Designing a nanobody against a GYD domain-containing protein

A methionine lies on a helix of this target, a GYD domain-containing protein from Pseudomonadota. Together with nearby proline, alanine and leucine side chains, it forms a nonpolar patch bordered by charged residues.

The target sequence is: MSYVTVSNWNLESWDDSMLGIAQDKFVPMIQALGATTVSMVRTGDLSMMVVTHYPDGETAKIAAEKISEIRSEAAAEFSMSLVSVQAGEVLASG

The starting binder, a nanobody (VHH), is: EVQLVESGGGLVQTGDSLRLSCAASGSISSAFIVAWFRQAPGKQRELVARVFKSGSTDYADFAKVRFTISRDTAKQTVYLQMSSLRPEDTAVYYCAVFRGLDVYWGQGTQVTVSS

Predicted complex (target, then binder):
């Protein structure tokens, strides 16, 4: 069963260089840890969501420690705050 | 800082084999993952294969039968042996070294597989 994590973030400001750094550093690192898809979604003027798909919950569990480190680095680098994390097994999909 | 240079790409026929090499300017032994990615025109970059610091390897589904990743830490080099190549394997292949919270990329090597 596929597994998904969703993290929500508040930002102090948008920085267009953030997307380049995400594409070249954070997204590939999350992919290297086993994610099949990583989406960064703008959810408001100063908010975003990161949606990460894994092939299963075990892959997500193994990745979790490094993902936590990635989140701390991103928070420091871009002056953003983690609001929440939700995760779960995918029960249905198309 | 680690600089990476890929080589070994080229134009080949369906069914051919190629060996890609990635030479690193610094140590890759401390990397938690060394990997090959590929990007076809108009597509997202996708993981092909990875090798962990432990030496364990893992592959994308499309690669697990046909491709082999290996590394030579004495030479600071990572290899991707590709066999039974298909037109859908046409892409730029990149090596990447993941060390701490940093990633280092090569410039890529083009692989083109004709039918």
């Amino acid at each position: 069963m596929s597994y998904v994590t969703v993290s929500n973030w508040n930002l102090e400001s948008w920085d267009d260089s953030m997307l380049g750094i995400a594409q070249d550093k954070f997204v590939p690192m999350i992919q290297a840890l086993g994610a099949t898809t990583v989406s960064m979604v703008r959810t408001g003027d100063l908010s975003m969501m990161v949606v990460t798909h894994y092939p299963d919950g075990e892959t997500a569990k193994i990745a979790a420690e490094k993902i936590s480190e990635i989140r701390s680095e991103a928070a420091a680098e871009f002056s953003m705050s983690l609001v929440s994390v939700q995760a779960g097994e995918v029960l249905a999909s198309g | 800082e680690v600089q990476l240079v890929e080589s070994g790409g080229g134009l080949v026929q369906t069914g051919d084999s190629l060996r890609l090499s990635c030479a690193a300017s610094g140590s890759i032994s401390s990397a938690f993952i060394v990997a090959w990615f590929r990007q076809a025109p108009g597509k997202q970059r996708e993981l092909v294969a990875r090798v962990f610091k432990s030496g364990s390897t893992d592959y994308a589904d499309f690669a697990k039968v046909r491709f082999t990743i290996s590394r030579d830490t004495a030479k600071q080099t990572v290899y991707l042996q590709m066999s039974s190549l298909r037109p859908e394997d046409t892409a730029v292949y990149y090596c990447a070294v993941f060390r701490g919270l940093d990633v280092y990329w090569g410039q890529g090597t083009q692989v083109t597989v004709s039918s």

Residues are numbered sequentially along each chain, not by an antibody scheme. All structures and binding outcomes here come from computation rather than measurement.

The patch comprises target Pro28, Met29, Ala32 and Leu33, with Lys66, Glu69, Ile70 and Glu73 on another helical stretch. The binder meets it with its three variable loops, CDR1 to CDR3, and part of its framework. Each round alters the working design, meaning the best one so far.

Q: What does Phe98Ala, in the binder's CDR3, do to the starting design?

A: Predicted affinity decreases sharply. Phe98 rests against target Pro28, Met29 and Ala32, whereas the alanine variant cannot be placed reliably. A methyl group is probably too small to cover that surface.

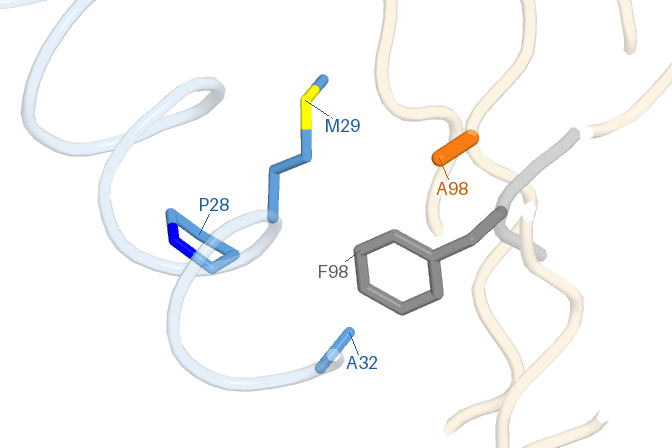
Phe98Ala, with the old side chain in gray, the new one in orange, and target Pro28, Met29 and Ala32 in blue. Dashes in these pictures mark polar contacts in a single prediction; some don't hold up in repeat predictions, and the text doesn't count them.

Q: What follows from Phe52Glu in CDR2 with Gly100Ala and Leu101Val in CDR3?

A: Predicted affinity increases, and this becomes the working design. Gly100 only grazes target Met29 and Lys66, while Ala100 makes a backbone hydrogen bond to Lys66. Val101 keeps target Glu73 but lacks leucine's hold on Lys25 and Ile70, and position 52 has no lasting contact either way. Alanine may steady the loop, though no substitution can be credited alone.

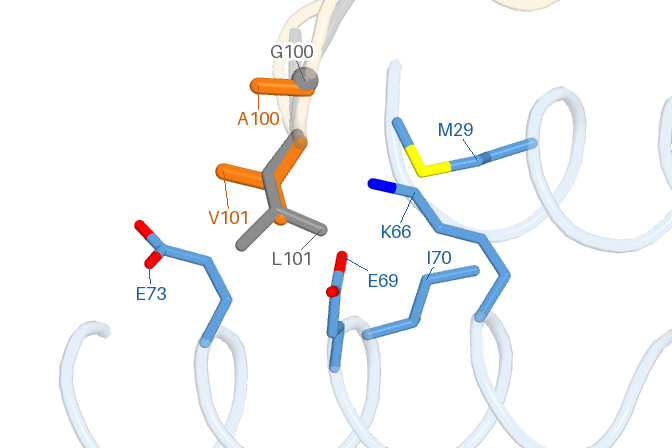
Leu101Val and Gly100Ala beside target Met29, Lys66, Ile70 and Glu73.

Q: How does CDR3 take Phe98Tyr, Ala100Phe and Asp102Asn?

A: There is a large decrease in predicted affinity. The old residues supply packing on the patch, the bond to target Lys66 and a salt bridge to target Lys25. The variant has no dependable binding arrangement, perhaps because of added bulk or lost charge.

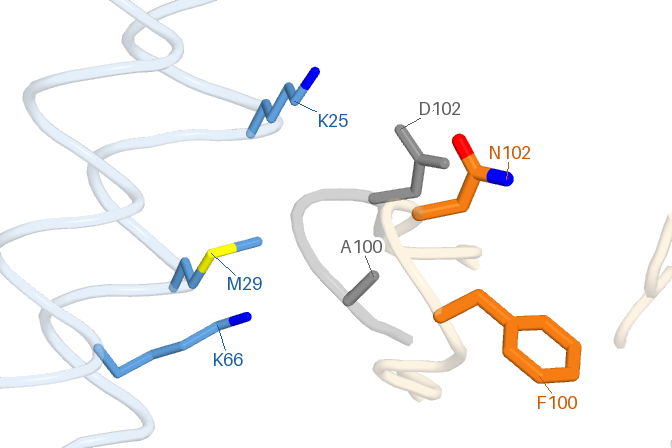
Ala100Phe and Asp102Asn, overlaid on the earlier pose, near target Lys25, Met29 and Lys66.

Q: What about Ile33His in CDR1, together with Phe98Lys and Val103Ala?

A: Predicted affinity decreases steeply. Binder Ile33 touches target Ala32, Phe98 covers the patch and Val103 leans on target Lys25, but no convincing complex forms once they are replaced. Burying lysine's charge against nonpolar residues is one plausible cost.

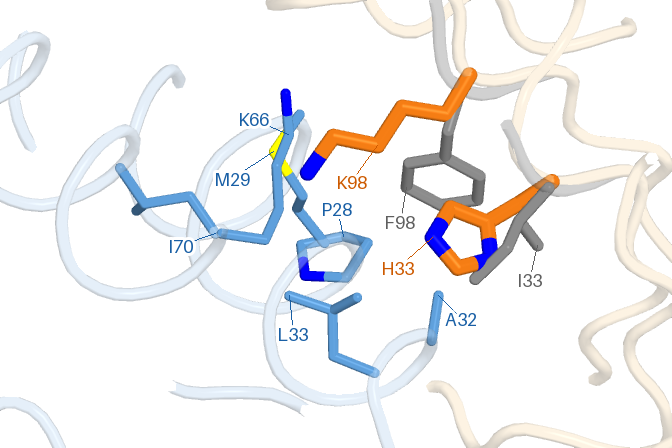
Phe98Lys and Ile33His, superimposed on the earlier pose, by target Pro28, Met29 and Ala32.

Q: How do Ile33Leu, Arg50Lys and Phe98Ile, one in each loop, fare?

A: They decrease predicted affinity. Binder Leu33 still touches target Ala32, and Lys50 keeps the hydrogen bond to that residue's backbone but loses the packing. Ile98 reaches only target Met29, which binder Val101 and Val103 now also touch.

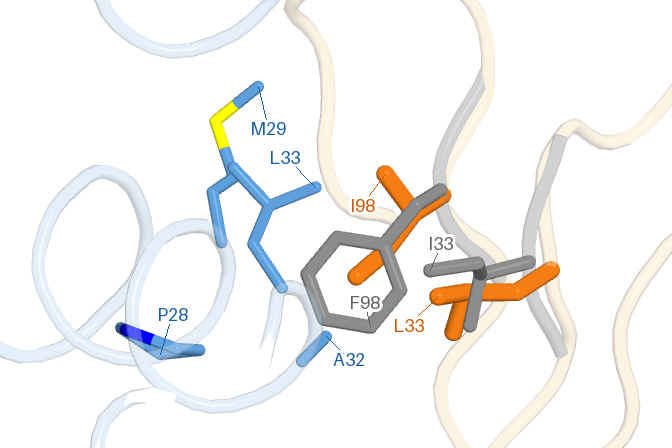
Phe98Ile and Ile33Leu facing target Pro28, Met29, Ala32 and Leu33.

Q: And Phe98Ile alone?

A: Predicted affinity again decreases. Isoleucine holds target Met29 but gives up Pro28 and Ala32. New contacts from Arg50 to target Leu33 and from Val103 to Met29 do not compensate, suggesting that position 98 needs reach as well as hydrophobicity.

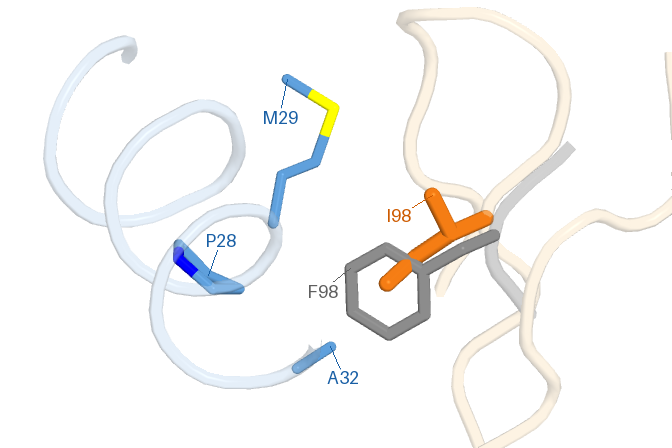
Phe98Ile against target Pro28, Met29 and Ala32.

Q: What happens with Phe98Leu, Ala100Tyr and Asp102Tyr?

A: A steep decrease in predicted affinity follows. The ring on the patch and the charge paired with target Lys25 are both removed, and the binder's placement becomes uncertain. Two tyrosines may also crowd CDR3.

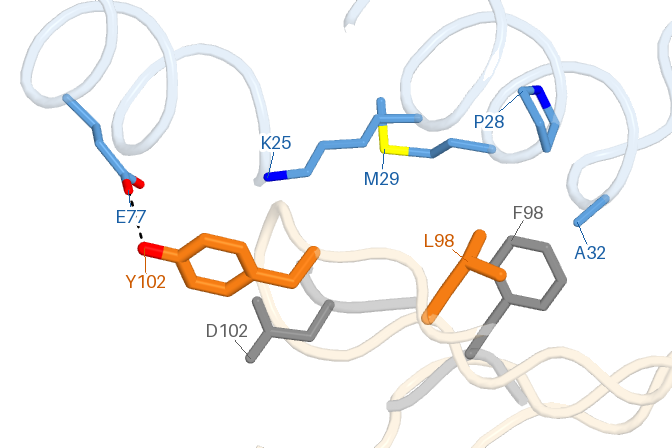
Phe98Leu and Asp102Tyr with target Lys25, Pro28, Met29 and Ala32.

Q: What does Ile33Ala do in CDR1?

A: It increases predicted affinity and is carried forward. Alanine still touches target Ala32, while framework Phe37 loses target Gln31. The contacts do not explain the gain, though a smaller side chain may fit more easily against the helix.

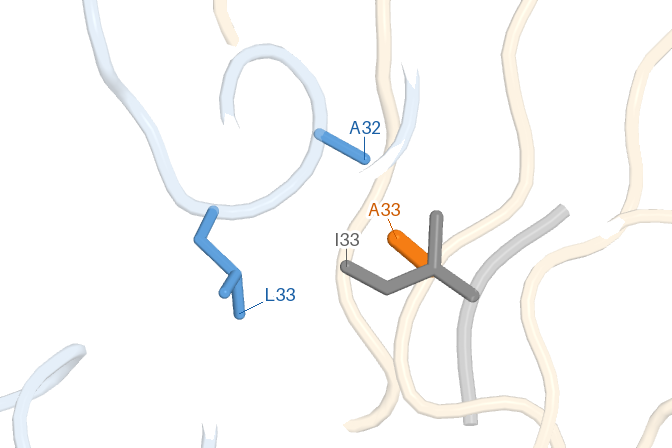
Ile33Ala next to target Ala32 and Leu33.

Q: What comes of Arg50Phe, Ala100Trp and Val101Trp?

A: Predicted affinity decreases greatly. In the working design, Arg50 bonds to the backbone of target Ala32, Ala100 bonds to Lys66, and Val101 meets Glu69 and Glu73. The variant finds no reliable fit, possibly because the rings are too bulky.

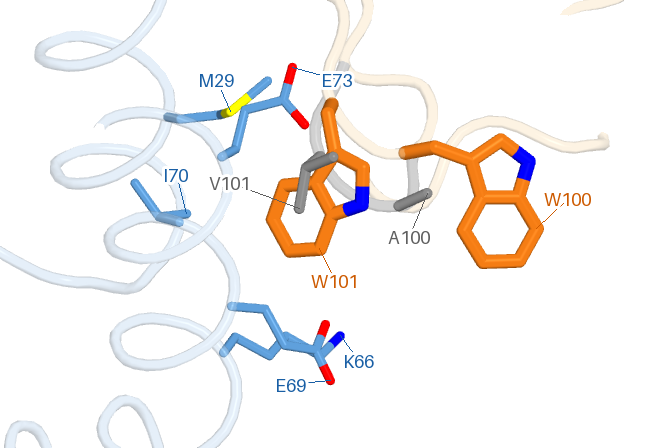
Val101Trp and Ala100Trp near target Lys66, Glu69, Ile70 and Glu73.

Q: How does the working design respond to Phe32Trp, Ala33Ser and Phe98Met?

A: Predicted affinity is about the same, so the substitutions are not kept. In CDR1, Trp32 retains phenylalanine's contacts with target Met29, Leu33 and Lys66 and adds Ala32, which Ser33 only brushes. Met98 spans the same residues as Phe98, so a long, flexible nonpolar chain may stand in for that ring.

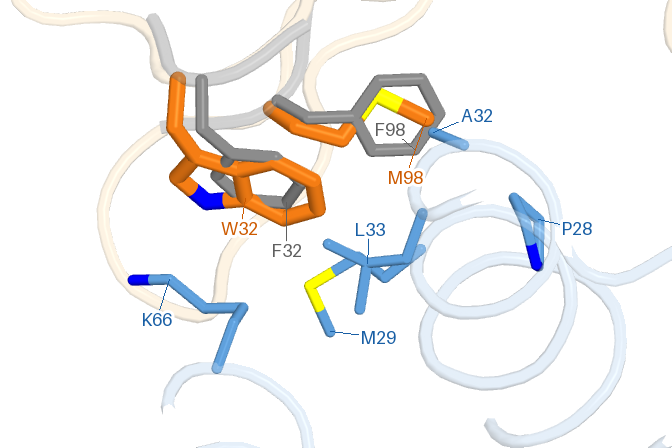
Phe32Trp and Phe98Met around target Pro28, Met29, Ala32 and Leu33.

Q: What is the effect of Asp58Gly in CDR2 with Arg99Lys and Val101Leu in CDR3?

A: Predicted affinity increases, giving a new working design. The restored Leu101 adds packing on target Ile70 and a backbone hydrogen bond to Lys25, while Arg50 picks up target Gly34. Positions 58 and 99 make no persistent contact before or after. Leucine's longer reach is a plausible cause, but it is not tested alone.

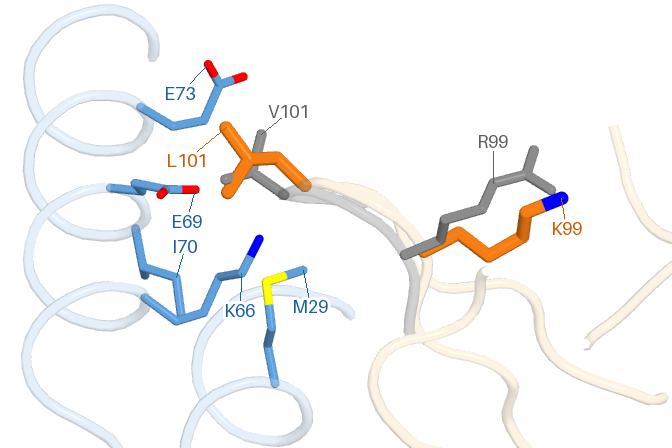
Val101Leu and Arg99Lys with target Glu69, Ile70 and Glu73.

Q: What if the substitution is Leu101Ile?

A: Predicted affinity hardly moves, and leucine stays. Isoleucine keeps the bond to target Lys25 and the packing on Glu73 but loses Glu69 and Ile70, so those last contacts appear dispensable.

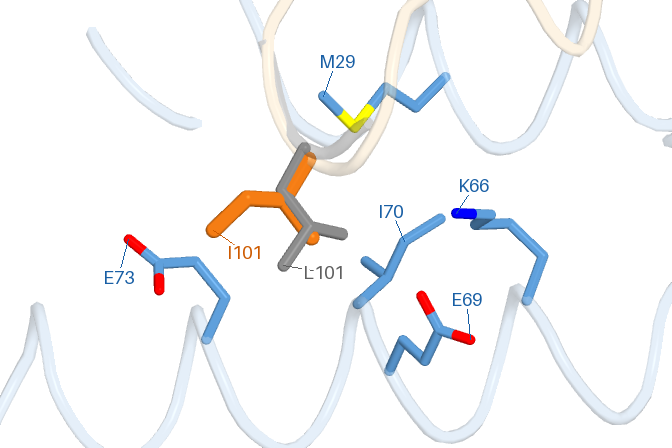
Leu101Ile alongside target Glu69, Ile70 and Glu73.

Q: How does Phe32Tyr compare?

A: It leaves predicted affinity essentially unchanged and is not adopted. The ring still lies on target Leu33 and Lys66, while packing on Met29 gives way to a hydrogen bond with its backbone. Binder Leu101 now touches Met29, and the exchange seems to be even.

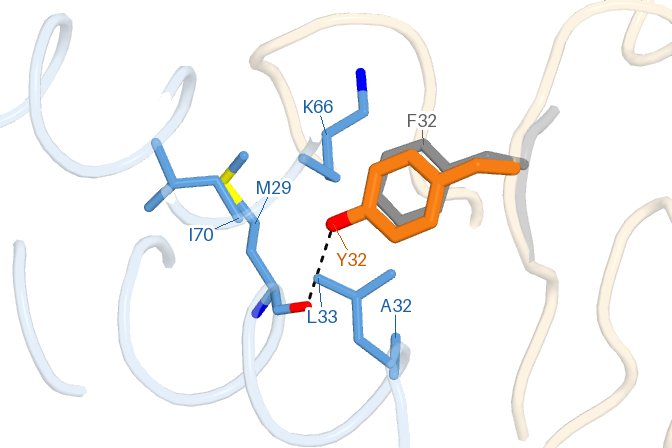
Phe32Tyr among target Met29, Leu33 and Lys66.

Q: What do Ala33Gly and Val34Met in CDR1 do alongside Ala100Ser?

A: Predicted affinity decreases. Gly33 loses contact with target Ala32, position 34 stays off the interface, and Ser100 preserves the backbone bond to target Lys66. The missing methyl group, or glycine's flexibility, may be responsible.

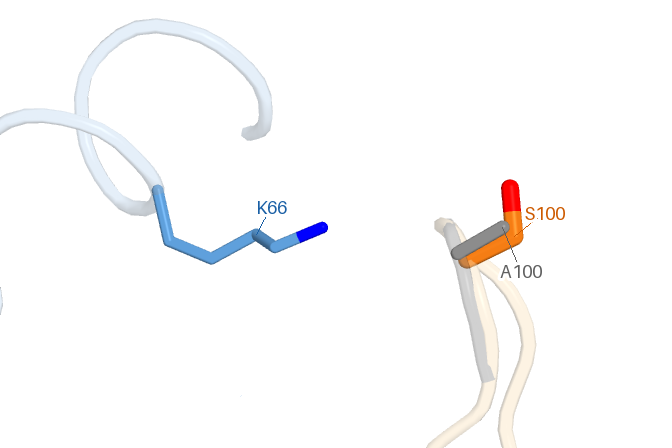
Ala100Ser beside target Lys66.

Q: Where do Phe32Lys, Phe98Tyr and Asp102Ser lead?

A: They bring a large decrease in predicted affinity. Both phenylalanines flank target Met29, whereas Asp102 by now only skims the target. The variant has no trustworthy placement, and adding a charge and a hydroxyl at the nonpolar patch is a likely reason.

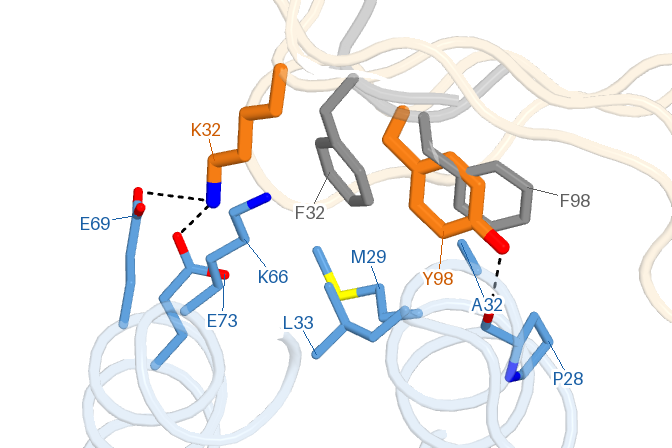
Phe98Tyr and Phe32Lys near target Pro28, Met29, Leu33 and Lys66.

Q: What does Phe32Asn do by itself?

A: Predicted affinity decreases sharply. Asparagine keeps none of the ring's packing on target Met29, Leu33 and Lys66. Binder Arg50, Ala100 and Leu101 also lose their contacts with target Gly34, Lys66 and Ile70, respectively, which suggests that the ring helps seat the other loops.

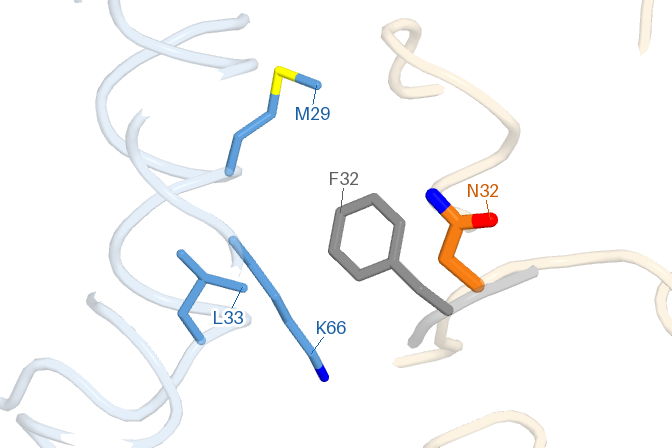
Phe32Asn opposite target Met29, Leu33 and Lys66.

Q: What results from Ala100Ser, Leu101Glu and Val103Ile in CDR3?

A: Predicted affinity decreases by a wide margin. The backbone bonds at positions 100 and 101 survive, and Ile103 adds packing on target Pro28 and Met29. However, Glu101 puts a negative charge beside target Glu73, where repulsion is likely. Binder Phe32 also loses Met29, and framework Trp105 loses its bond to target Asp24.

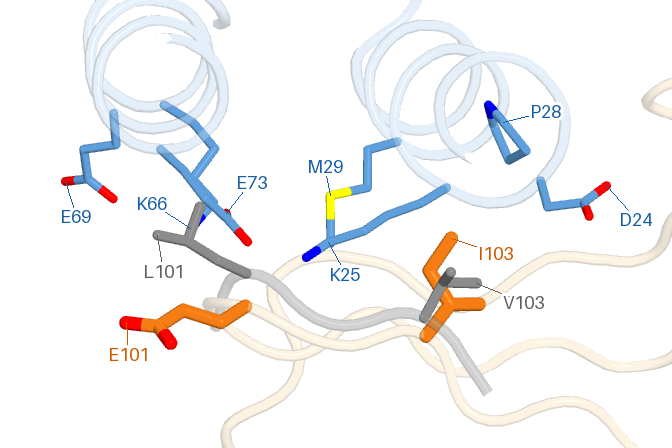
Leu101Glu and Val103Ile with target Lys25, Pro28, Met29 and Glu73.

Q: How does Phe98His fare?

A: Predicted affinity decreases steeply. Histidine touches target Pro28 and Ala32 but loses Met29, which binder Val103 contacts instead. A smaller, polar ring seems a poor match for this patch.

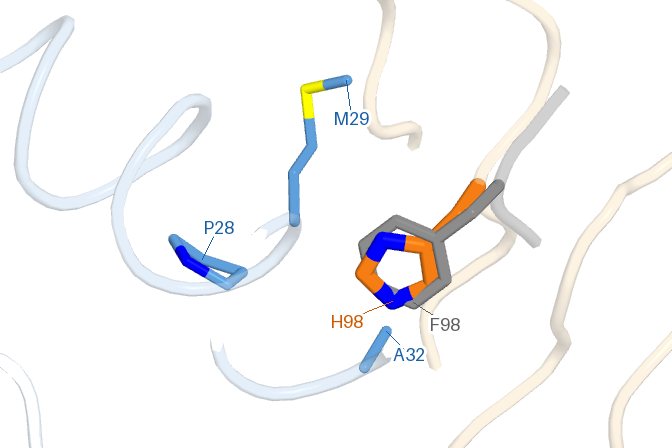
Phe98His facing target Pro28, Met29 and Ala32.

Q: What happens with Val34Met, Glu52Met and Ala100Ser?

A: Predicted affinity holds roughly level, and the working design stands. Met52 settles on target Leu33, which glutamate only grazes, Met34 makes no lasting contact, and Ser100 keeps the bond to target Lys66. Tolerance of Val34Met and Ala100Ser here points to Ala33Gly as the earlier liability, unless Met52 masks a cost.

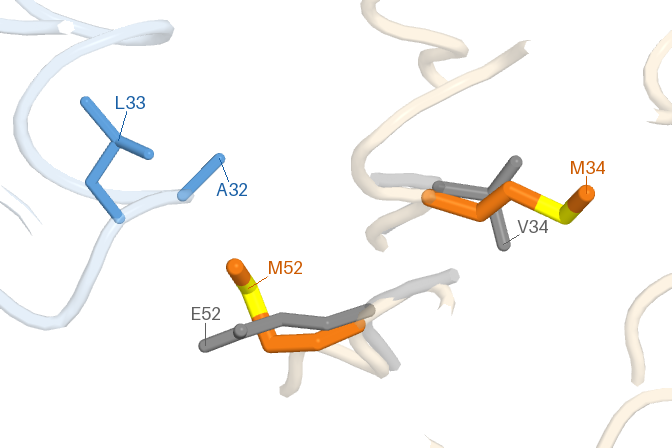
Glu52Met and Val34Met with target Ala32 and Leu33.

The best design overall carries Ile33Ala, Phe52Glu, Asp58Gly, Arg99Lys and Gly100Ala. Its predicted affinity is far above that of the start, and its interface is modelled with confidence.

Its sequence is: EVQLVESGGGLVQTGDSLRLSCAASGSISSAFAVAWFRQAPGKQRELVARVEKSGSTGYADFAKVRFTISRDTAKQTVYLQMSSLRPEDTAVYYCAVFKALDVYWGQGTQVTVSS

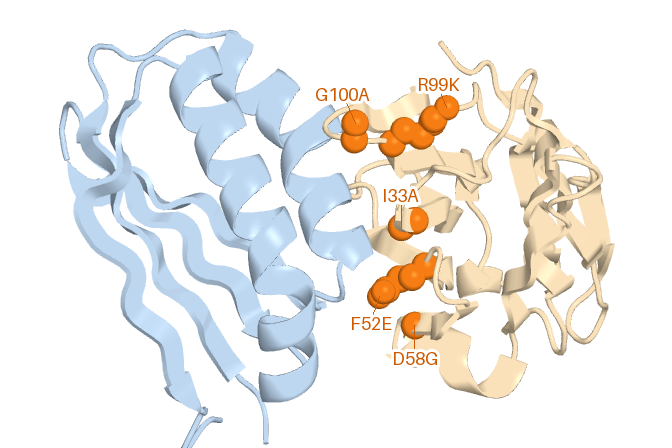
The whole final complex, with the target in pale blue, the binder in pale orange and side chains that differ from the start as orange spheres.

The predictions favor a binder that covers the patch around target Met29 with large, mostly nonpolar side chains at positions 32 and 98. Position 32 suits an aromatic ring: phenylalanine, tyrosine or, in one combination, tryptophan. Position 98 suits phenylalanine, or methionine in that same combination, spanning target Pro28, Met29 and Ala32.

Around this core, they favor alanine at binder position 33, arginine at 50, a small alanine or serine at 100 by target Lys66, and leucine or isoleucine at 101. Binder Val103 rests on target Lys25, while framework Phe37, Arg45, Leu47 and Trp105 meet target Asp24, Pro28 and Gln31. The predictions argue against short or polar replacements for the two central phenylalanines. Less certainly, since these appear only in combinations, they also disfavor glycine at 33, bulky rings at 100 and a negative charge facing target Glu73.